Q: How does an antibody grip a helical surface where small and greasy side chains lie between acidic and basic ones? The target is F0F1 ATP synthase subunit delta from Mycoplasmopsis cynos, possibly one domain of it.

Target sequence: MYQKSHASAYAVAIFDIVQEEKEDKFKKLQNEFELLKEIIDSNPEFIDYLKNDSISETTRLETIDLAFKDFDWIITNTLKVVTIRKAITYLKKIIIEYLKLSNRHLKVRYIQVVSRLSIIRKATWRYKIKITKNHT

Starting antibody Fv: VH: EVQLVESGGGLVQPGGSLRLSCAASGFTFSKYIMHWVRQAPGKGLEWVSAISTKGRRTYYADSVKGRFTISRDNSKNTLYLQMNSLRAEDTAVYYCARPKHSLNILLDGIAVWGQGTLVTVSS VL: DIQMTQSPSSLSASVGDRVTITCQASQDVINFLNWYQQKPGKAPKLLIYDASNLETGVPSRFSGSGSGTDFTFTISSLQPEDIATYYCQQVISKPLTFGQGTKVEIK

In silico complex, binder last:
Amino acid sequence: MYQKSHASAYAVAIFDIVQEEKEDKFKKLQNEFELLKEIIDSNPEFIDYLKNDSISETTRLETIDLAFKDFDWIITNTLKVVTIRKAITYLKKIIIEYLKLSNRHLKVRYIQVVSRLSIIRKATWRYKIKITKNHT
Amino acid sequence: EVQLVESGGGLVQPGGSLRLSCAASGFTFSKYIMHWVRQAPGKGLEWVSAISTKGRRTYYADSVKGRFTISRDNSKNTLYLQMNSLRAEDTAVYYCARPKHSLNILLDGIAVWGQGTLVTVSS
Amino acid sequence: DIQMTQSPSSLSASVGDRVTITCQASQDVINFLNWYQQKPGKAPKLLIYDASNLETGVPSRFSGSGSGTDFTFTISSLQPEDIATYYCQQVISKPLTFGQGTKVEIK
Repeated sequence: MYQKSHASAYAVAIFDIVQEEKEDKFKKLQNEFELLKEIIDSNPEFIDYLKNDSISETTRLETIDLAFKDFDWIITNTLKVVTIRKAITYLKKIIIEYLKLSNRHLKVRYIQVVSRLSIIRKATWRYKIKITKNHT
Repeated sequence: EVQLVESGGGLVQPGGSLRLSCAASGFTFSKYIMHWVRQAPGKGLEWVSAISTKGRRTYYADSVKGRFTISRDNSKNTLYLQMNSLRAEDTAVYYCARPKHSLNILLDGIAVWGQGTLVTVSS
Repeated sequence: DIQMTQSPSSLSASVGDRVTITCQASQDVINFLNWYQQKPGKAPKLLIYDASNLETGVPSRFSGSGSGTDFTFTISSLQPEDIATYYCQQVISKPLTFGQGTKVEIK
């Protein structure tokens, strides 16, 4: 169905793991991946940070844990996967492909868009990411 | 030291059953997808089965589907393979295998292998 | 299922020779392709992951290249300790299939 690409391969693999989870977690994960997409769109310096091989792998993984501690572990695991596998450049496409799979699974039952803009404007994640980045 | 130690191999008659175990140590077992890979004497490697980190998703090669059951006990750091309705072509060394990364995806190379345990199916 | 076909099935070469093994996938596997070394009586050892990345501790004479359906594994200067069977493996989709193996011997 999809043309095979790095992004679609990762998205399929992540979605397969999500299918292991309880059904109520699907909606939570869809909302959190949509929020993650907005965070990376608004914070290109975070992507640059994760790509920076001069910063130790351990430090970059710890930053992910700190910045996203309130997110589901699948979100932080996804960020760690792309960091370790040097696939950060595909991250946005991975999220987009994942959301396509998630939307098909849910049959668009959850049509209402969560109020993402108000969440992003009030989100402490932007603040925590900037503090963590400046400290390192 | 990261280690995987298989046990439970032996001689069994066709139609019989055997349960393999793999004791894991030196790493956080519950964070890894785990695999079984087998190798018939003088033959190549064959992927047999995989199990997700929580054990809720299981995957099988067609040749063993319906006869083999992979499972794990994360509290005991142990991987299992229940083999039923064994056939002569199931004769192989069975390897317990861990991927390179503690990531919950299958797109990974197998970096850690046990020593293998021999299963012989013969009358 | 994605079939993985290695060529040749076996080869003999002299110490110092350049050895090349190919692996062809029946479907596009992008770069999700690994190479393993297995010495007689031992478990396999990961040498190359993601088509071209050298695993930690693996000598630099080993290399991998390719993408899509056609992959190459190279030993730039064969050493006596490289006597082994080499396997490719795709990991893009279940079942995670191996090639049939290539036995490398010293003349």

A: It has to fit the nonpolar surface while leaving nearby charges with partners or water. All structures and binding changes here are computed, with none measured at the bench. Numbering is sequential along each chain.

Q: The first step is heavy-chain S52T/L107F/D108N: keep or toss, binding-wise?

A: Toss; predicted binding worsens. Originally, S52 hydrogen-bonds to target E20, L107 lies against target A9, Y10 and A13, and D108 pairs with target R85. The variant cannot be placed reliably, and no single swap can be blamed. The starting design remains the reference, the best so far, on which each step builds.

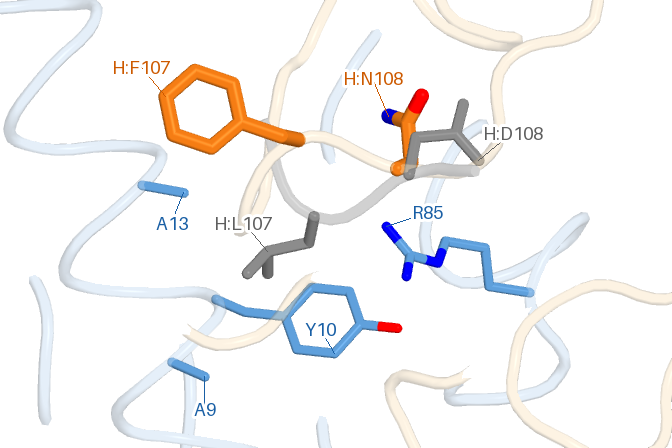
Heavy-chain L107F/D108N near target A9, Y10, A13 and R85, with old side chains gray, new ones orange and target residues blue. Here and below, any dashes link polar atoms that lie close in one sampled model; a bond that most other predictions lack is treated as absent in the text.

Q: Would the antibody bind better or worse after heavy-chain S52H?

A: Far better, by prediction, and this becomes the reference. Serine's hydrogen bond to target E20 gives way to a ring resting against D16 and E20. Nearby, heavy-chain K54 and G55 gain contacts with E20, and R57 with D16, so histidine may seat the whole loop better on the acidic patch.

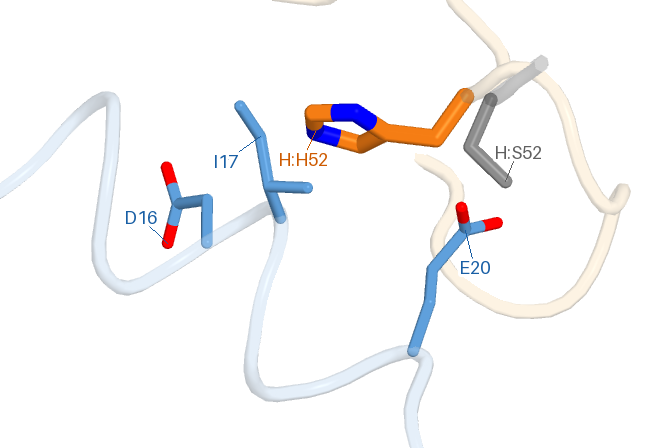
Heavy-chain S52H with target D16, I17 and E20.

Q: Does heavy-chain I105L compromise recognition of the target?

A: Yes, modelled recognition suffers, so isoleucine stays. Leucine still meets target A13 and V81 but loses I17, and neighbouring heavy-chain L103 and L107 also shed contacts. The two side chains are similarly greasy, which suggests that the position of the branch matters.

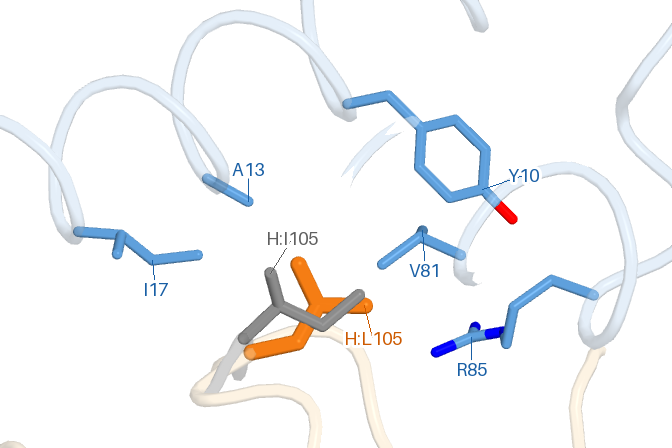
Heavy-chain I105L with target Y10, A13, I17, V81 and R85.

Q: Does the light-chain S93D variant still hold onto the target as well as before?

A: Yes, and it is predicted to hold better, making it the reference. Neither residue makes a consistent target contact here, so contacts do not explain the gain. Attraction between the new negative charge and target K4 is one possibility.

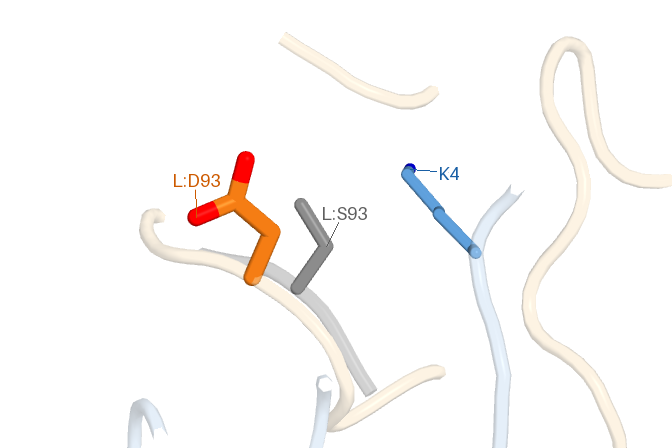
Light-chain S93D with target K4.

Q: Up, down, or flat: binding after heavy-chain N104G?

A: Down, as computed, and the reference stands. Asparagine rests against target I17, whereas glycine only grazes A13 and I17. Removing the side chain may cost packing and loosen the loop in this setting.

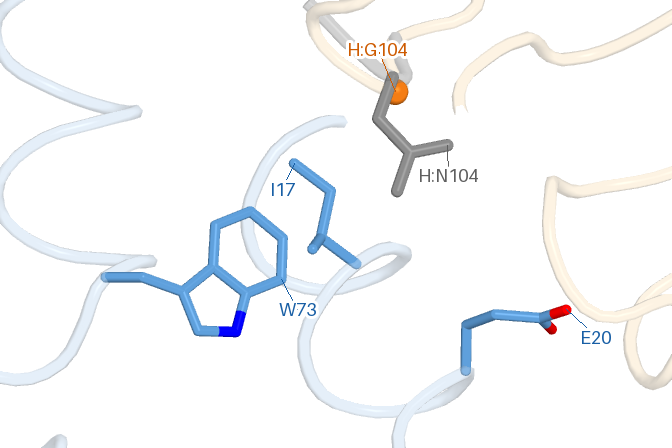
Heavy-chain N104G with target I17, E20 and W73.

Q: Heavy-chain N104T: keep or toss?

A: Toss; expected binding worsens sharply. Threonine contacts target A13 instead of I17. Heavy-chain D108 gains a salt bridge to target R85, but heavy-chain K54, G55 and R57 lose the contacts that arrived with S52H. The branched side chain may shift the antibody's seating on the acidic patch.

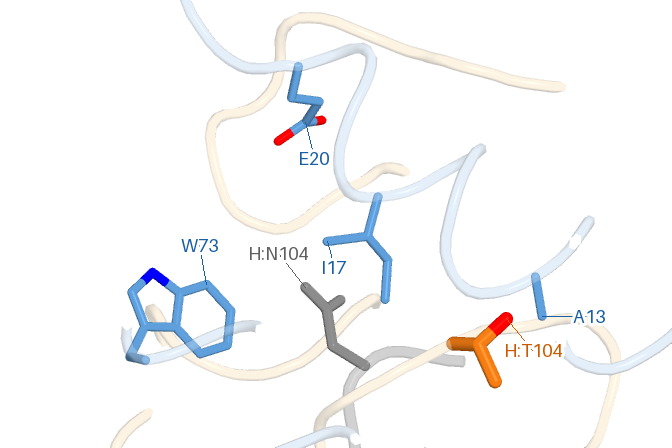
Heavy-chain N104T with target A13, I17, E20 and W73.

Q: Would binding be better or worse after heavy-chain G55A/R56N together with light-chain I30W?

A: Far worse in the prediction, so none is kept. Both heavy-chain positions retain their backbone hydrogen bonds to target E20, and N56 adds contact there. Light-chain W30 keeps target S5 and H6 but loses K4, as does light-chain Q27. The bulky tryptophan may disturb that corner, though its effect is not isolated.

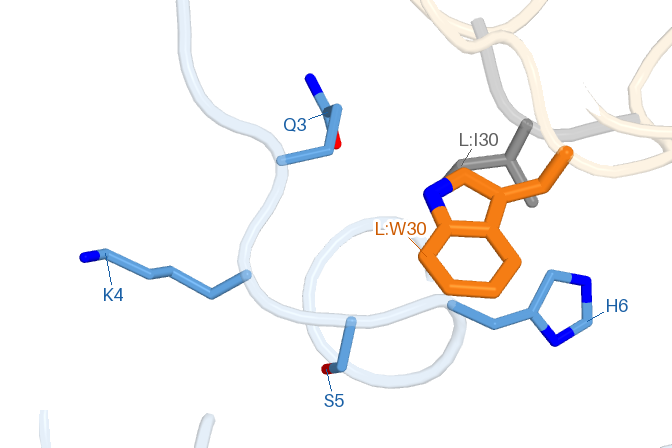
Light-chain I30W with target Q3, K4, S5 and H6.

Q: Does heavy-chain D108S compromise recognition?

A: Yes, predicted recognition weakens, and aspartate stays. In the reference it only brushes target R85, as does serine, so direct contact explains little. Losing a negative charge near arginine may matter, as may the lost contact between heavy-chain L103 and target I84.

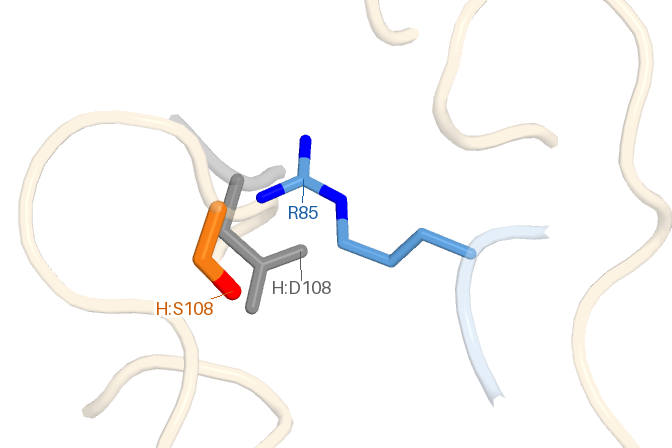
Heavy-chain D108S with target R85.

Q: Does the light-chain I92V variant hold on as well as before?

A: Yes, about as well by computation, which leaves the reference unchanged. Isoleucine touches target A9, while the shorter valine touches K4. One small contact appears to substitute for another.

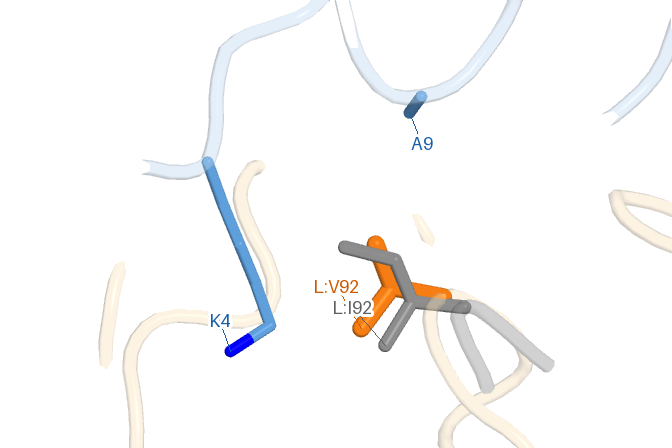
Light-chain I92V with target K4 and A9.

Q: Up, down, or flat: binding after heavy-chain L103I?

A: Down, the prediction says, so leucine stays. It spans target K80, V81, I84 and R85, whereas isoleucine keeps only V81 from that set. The backbone hydrogen bond to target N77 survives. Branching closer to the backbone probably limits the side chain's spread along this helix.

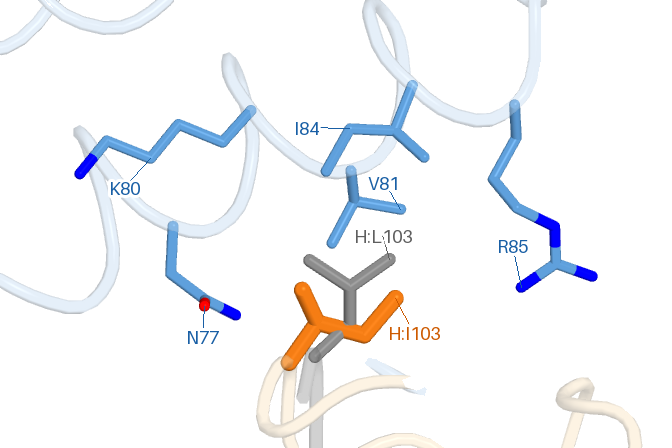
Heavy-chain L103I with target N77, K80, V81, I84 and R85.

Q: Heavy-chain H101F/N104G/L107I: keep or toss this step?

A: Keep; modelled binding improves, and all three swaps enter the reference. Where histidine touches only target I84, phenylalanine covers V81, I84 and R85, plausibly suiting that largely nonpolar surface. G104 trades packing against target I17 for a hydrogen bond between its backbone and that of A13. I107 preserves leucine's contacts. Since N104G alone fares worse, its companions seem to offset or alter its effect, but neither can be credited separately.

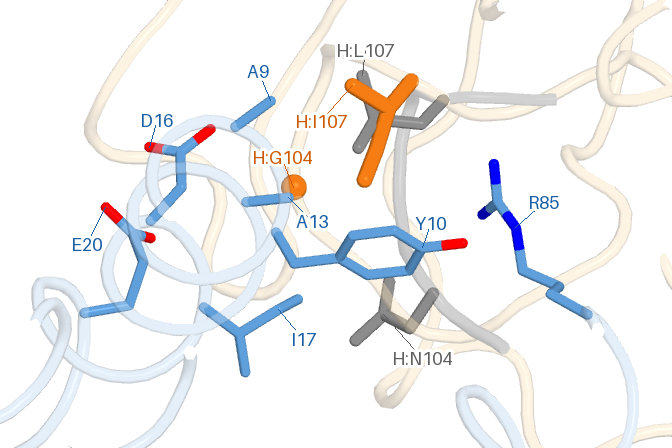
Heavy-chain N104G/L107I with target A9, Y10, A13, D16, I17, E20 and R85.

Q: Would the antibody bind better or worse after heavy-chain I107W?

A: Much worse, according to the prediction, and the swap is dropped. Isoleucine fits against target A9, Y10 and A13, with a backbone hydrogen bond to R85. Tryptophan loses all of this and merely skims R85, while heavy-chain G104 loses its bond to A13. The space beside these alanines seems too tight for so large a ring.

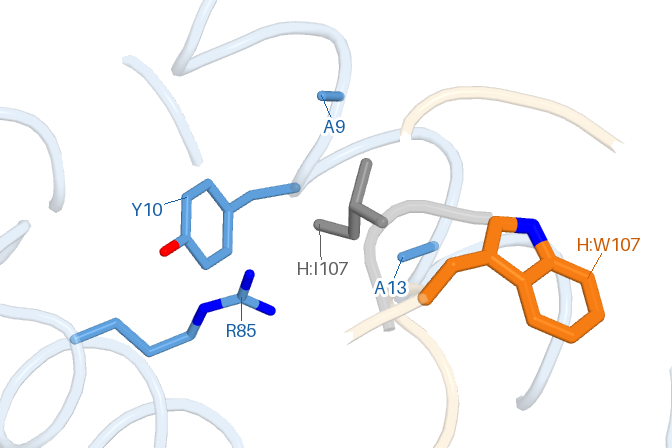
Heavy-chain I107W with target A9, Y10, A13 and R85.

Q: Does heavy-chain I105E compromise recognition?

A: Yes, computed recognition declines, so the reference holds. At this stage isoleucine makes a backbone hydrogen bond to target D16; glutamate instead lies against A13. Heavy-chain R57 also loses its salt bridge to target E20. A carboxylate is probably a poor match for nonpolar surface bordering an acidic patch.

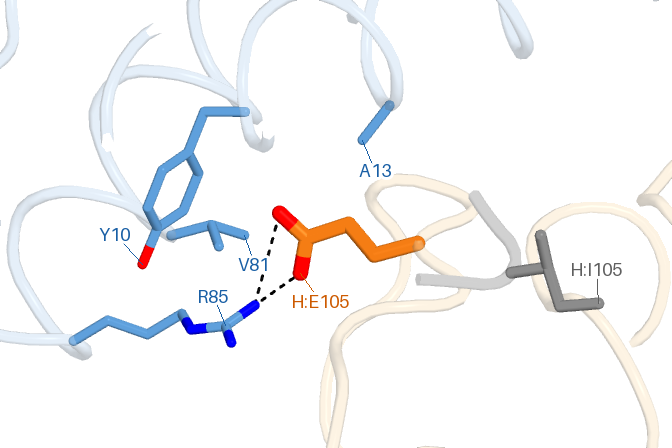
Heavy-chain I105E, with the old binder laid onto the new pose, near target Y10, A13, V81 and R85.

Q: Does the light-chain F32V variant still hold on as well?

A: No, it is expected to hold far less well, and phenylalanine stays. Its ring covers target H6, A9 and Y10, while valine makes no lasting contact and seems too short to reach. Heavy-chain K31 and R57 lose contacts too, suggesting that the ring helps position the whole antibody.

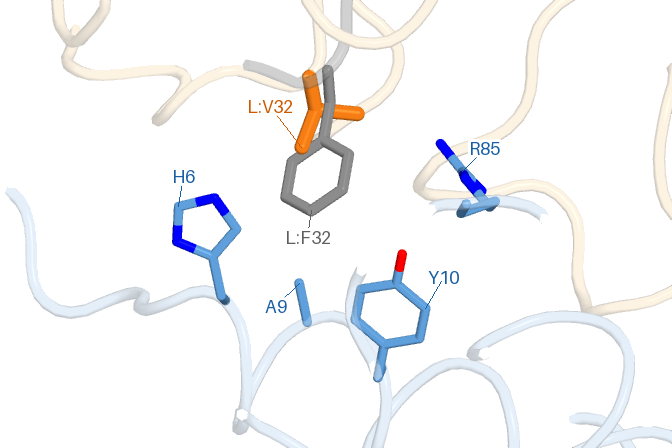
Light-chain F32V with target H6, A9, Y10 and R85.

Q: Up, down, or flat: binding after heavy-chain R57L with light-chain N53L/I92A?

A: Roughly flat in the prediction, so these swaps are not carried forward. L57 gives up arginine's salt bridges to target D16 and E20, but leans on D16 and makes a backbone hydrogen bond to E20. L53 settles against target R85 and K86, while A92 loses target K4. Gains and losses may cancel.

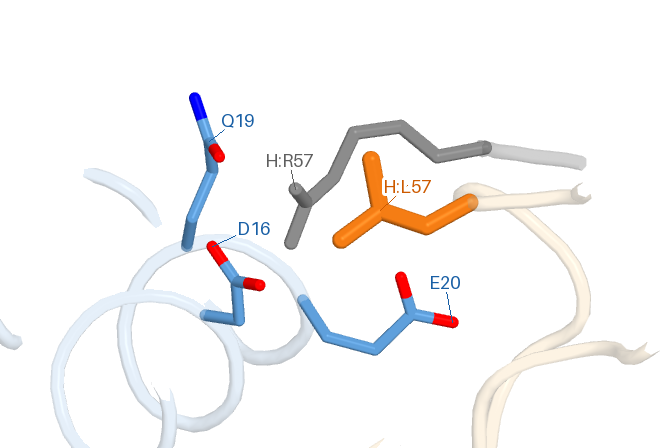
Heavy-chain R57L with target D16, Q19 and E20.

Q: Which design comes out best overall?

A: The one carrying heavy-chain S52H/H101F/N104G/L107I and light-chain S93D. It is predicted to bind far better than the start, with a confidently modelled interface in which light-chain D93 now forms a salt bridge to target K4.

Final sequence: VH: EVQLVESGGGLVQPGGSLRLSCAASGFTFSKYIMHWVRQAPGKGLEWVSAIHTKGRRTYYADSVKGRFTISRDNSKNTLYLQMNSLRAEDTAVYYCARPKFSLGILIDGIAVWGQGTLVTVSS VL: DIQMTQSPSSLSASVGDRVTITCQASQDVINFLNWYQQKPGKAPKLLIYDASNLETGVPSRFSGSGSGTDFTFTISSLQPEDIATYYCQQVIDKPLTFGQGTKVEIK

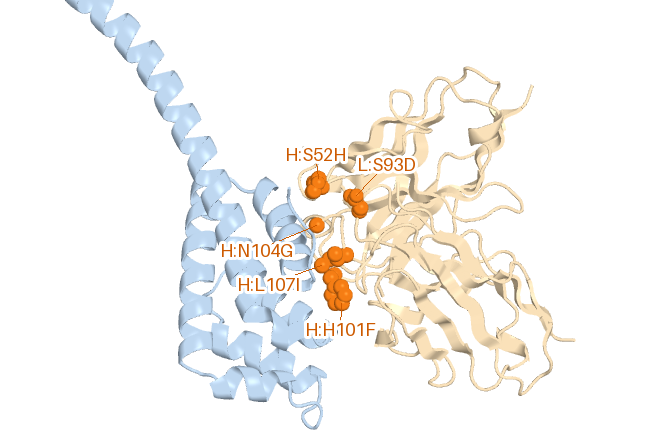
The final complex, with the target pale blue, the binder pale orange and side chains that differ from the start as orange spheres.

Q: What does this target want from a binder?

A: The predictions favor a closely fitted nonpolar centre. That means an aromatic ring at light-chain 32 over target H6, A9 and Y10, and leucine or isoleucine at heavy-chain 107 against A9, Y10 and A13. In that heavy-chain loop they prefer leucine at 103 and isoleucine at 105. Phenylalanine at 101, over target V81, I84 and R85, and glycine at 104 are supported only as a set with I107.

Around the edge, they favor histidine at heavy-chain 52 against target D16 and E20, and aspartates at light-chain 93 and heavy-chain 108, near target K4 and R85 respectively. Light-chain 92 looks more forgiving, and heavy-chain 57 may be too.

They disfavor shrinking light-chain 32 to valine and, in the heavy chain, tryptophan at 107, threonine at 104 and glutamate at 105. Even exchanging leucine and isoleucine at heavy-chain 103 or 105 costs predicted binding, so shape appears to matter as well as greasiness.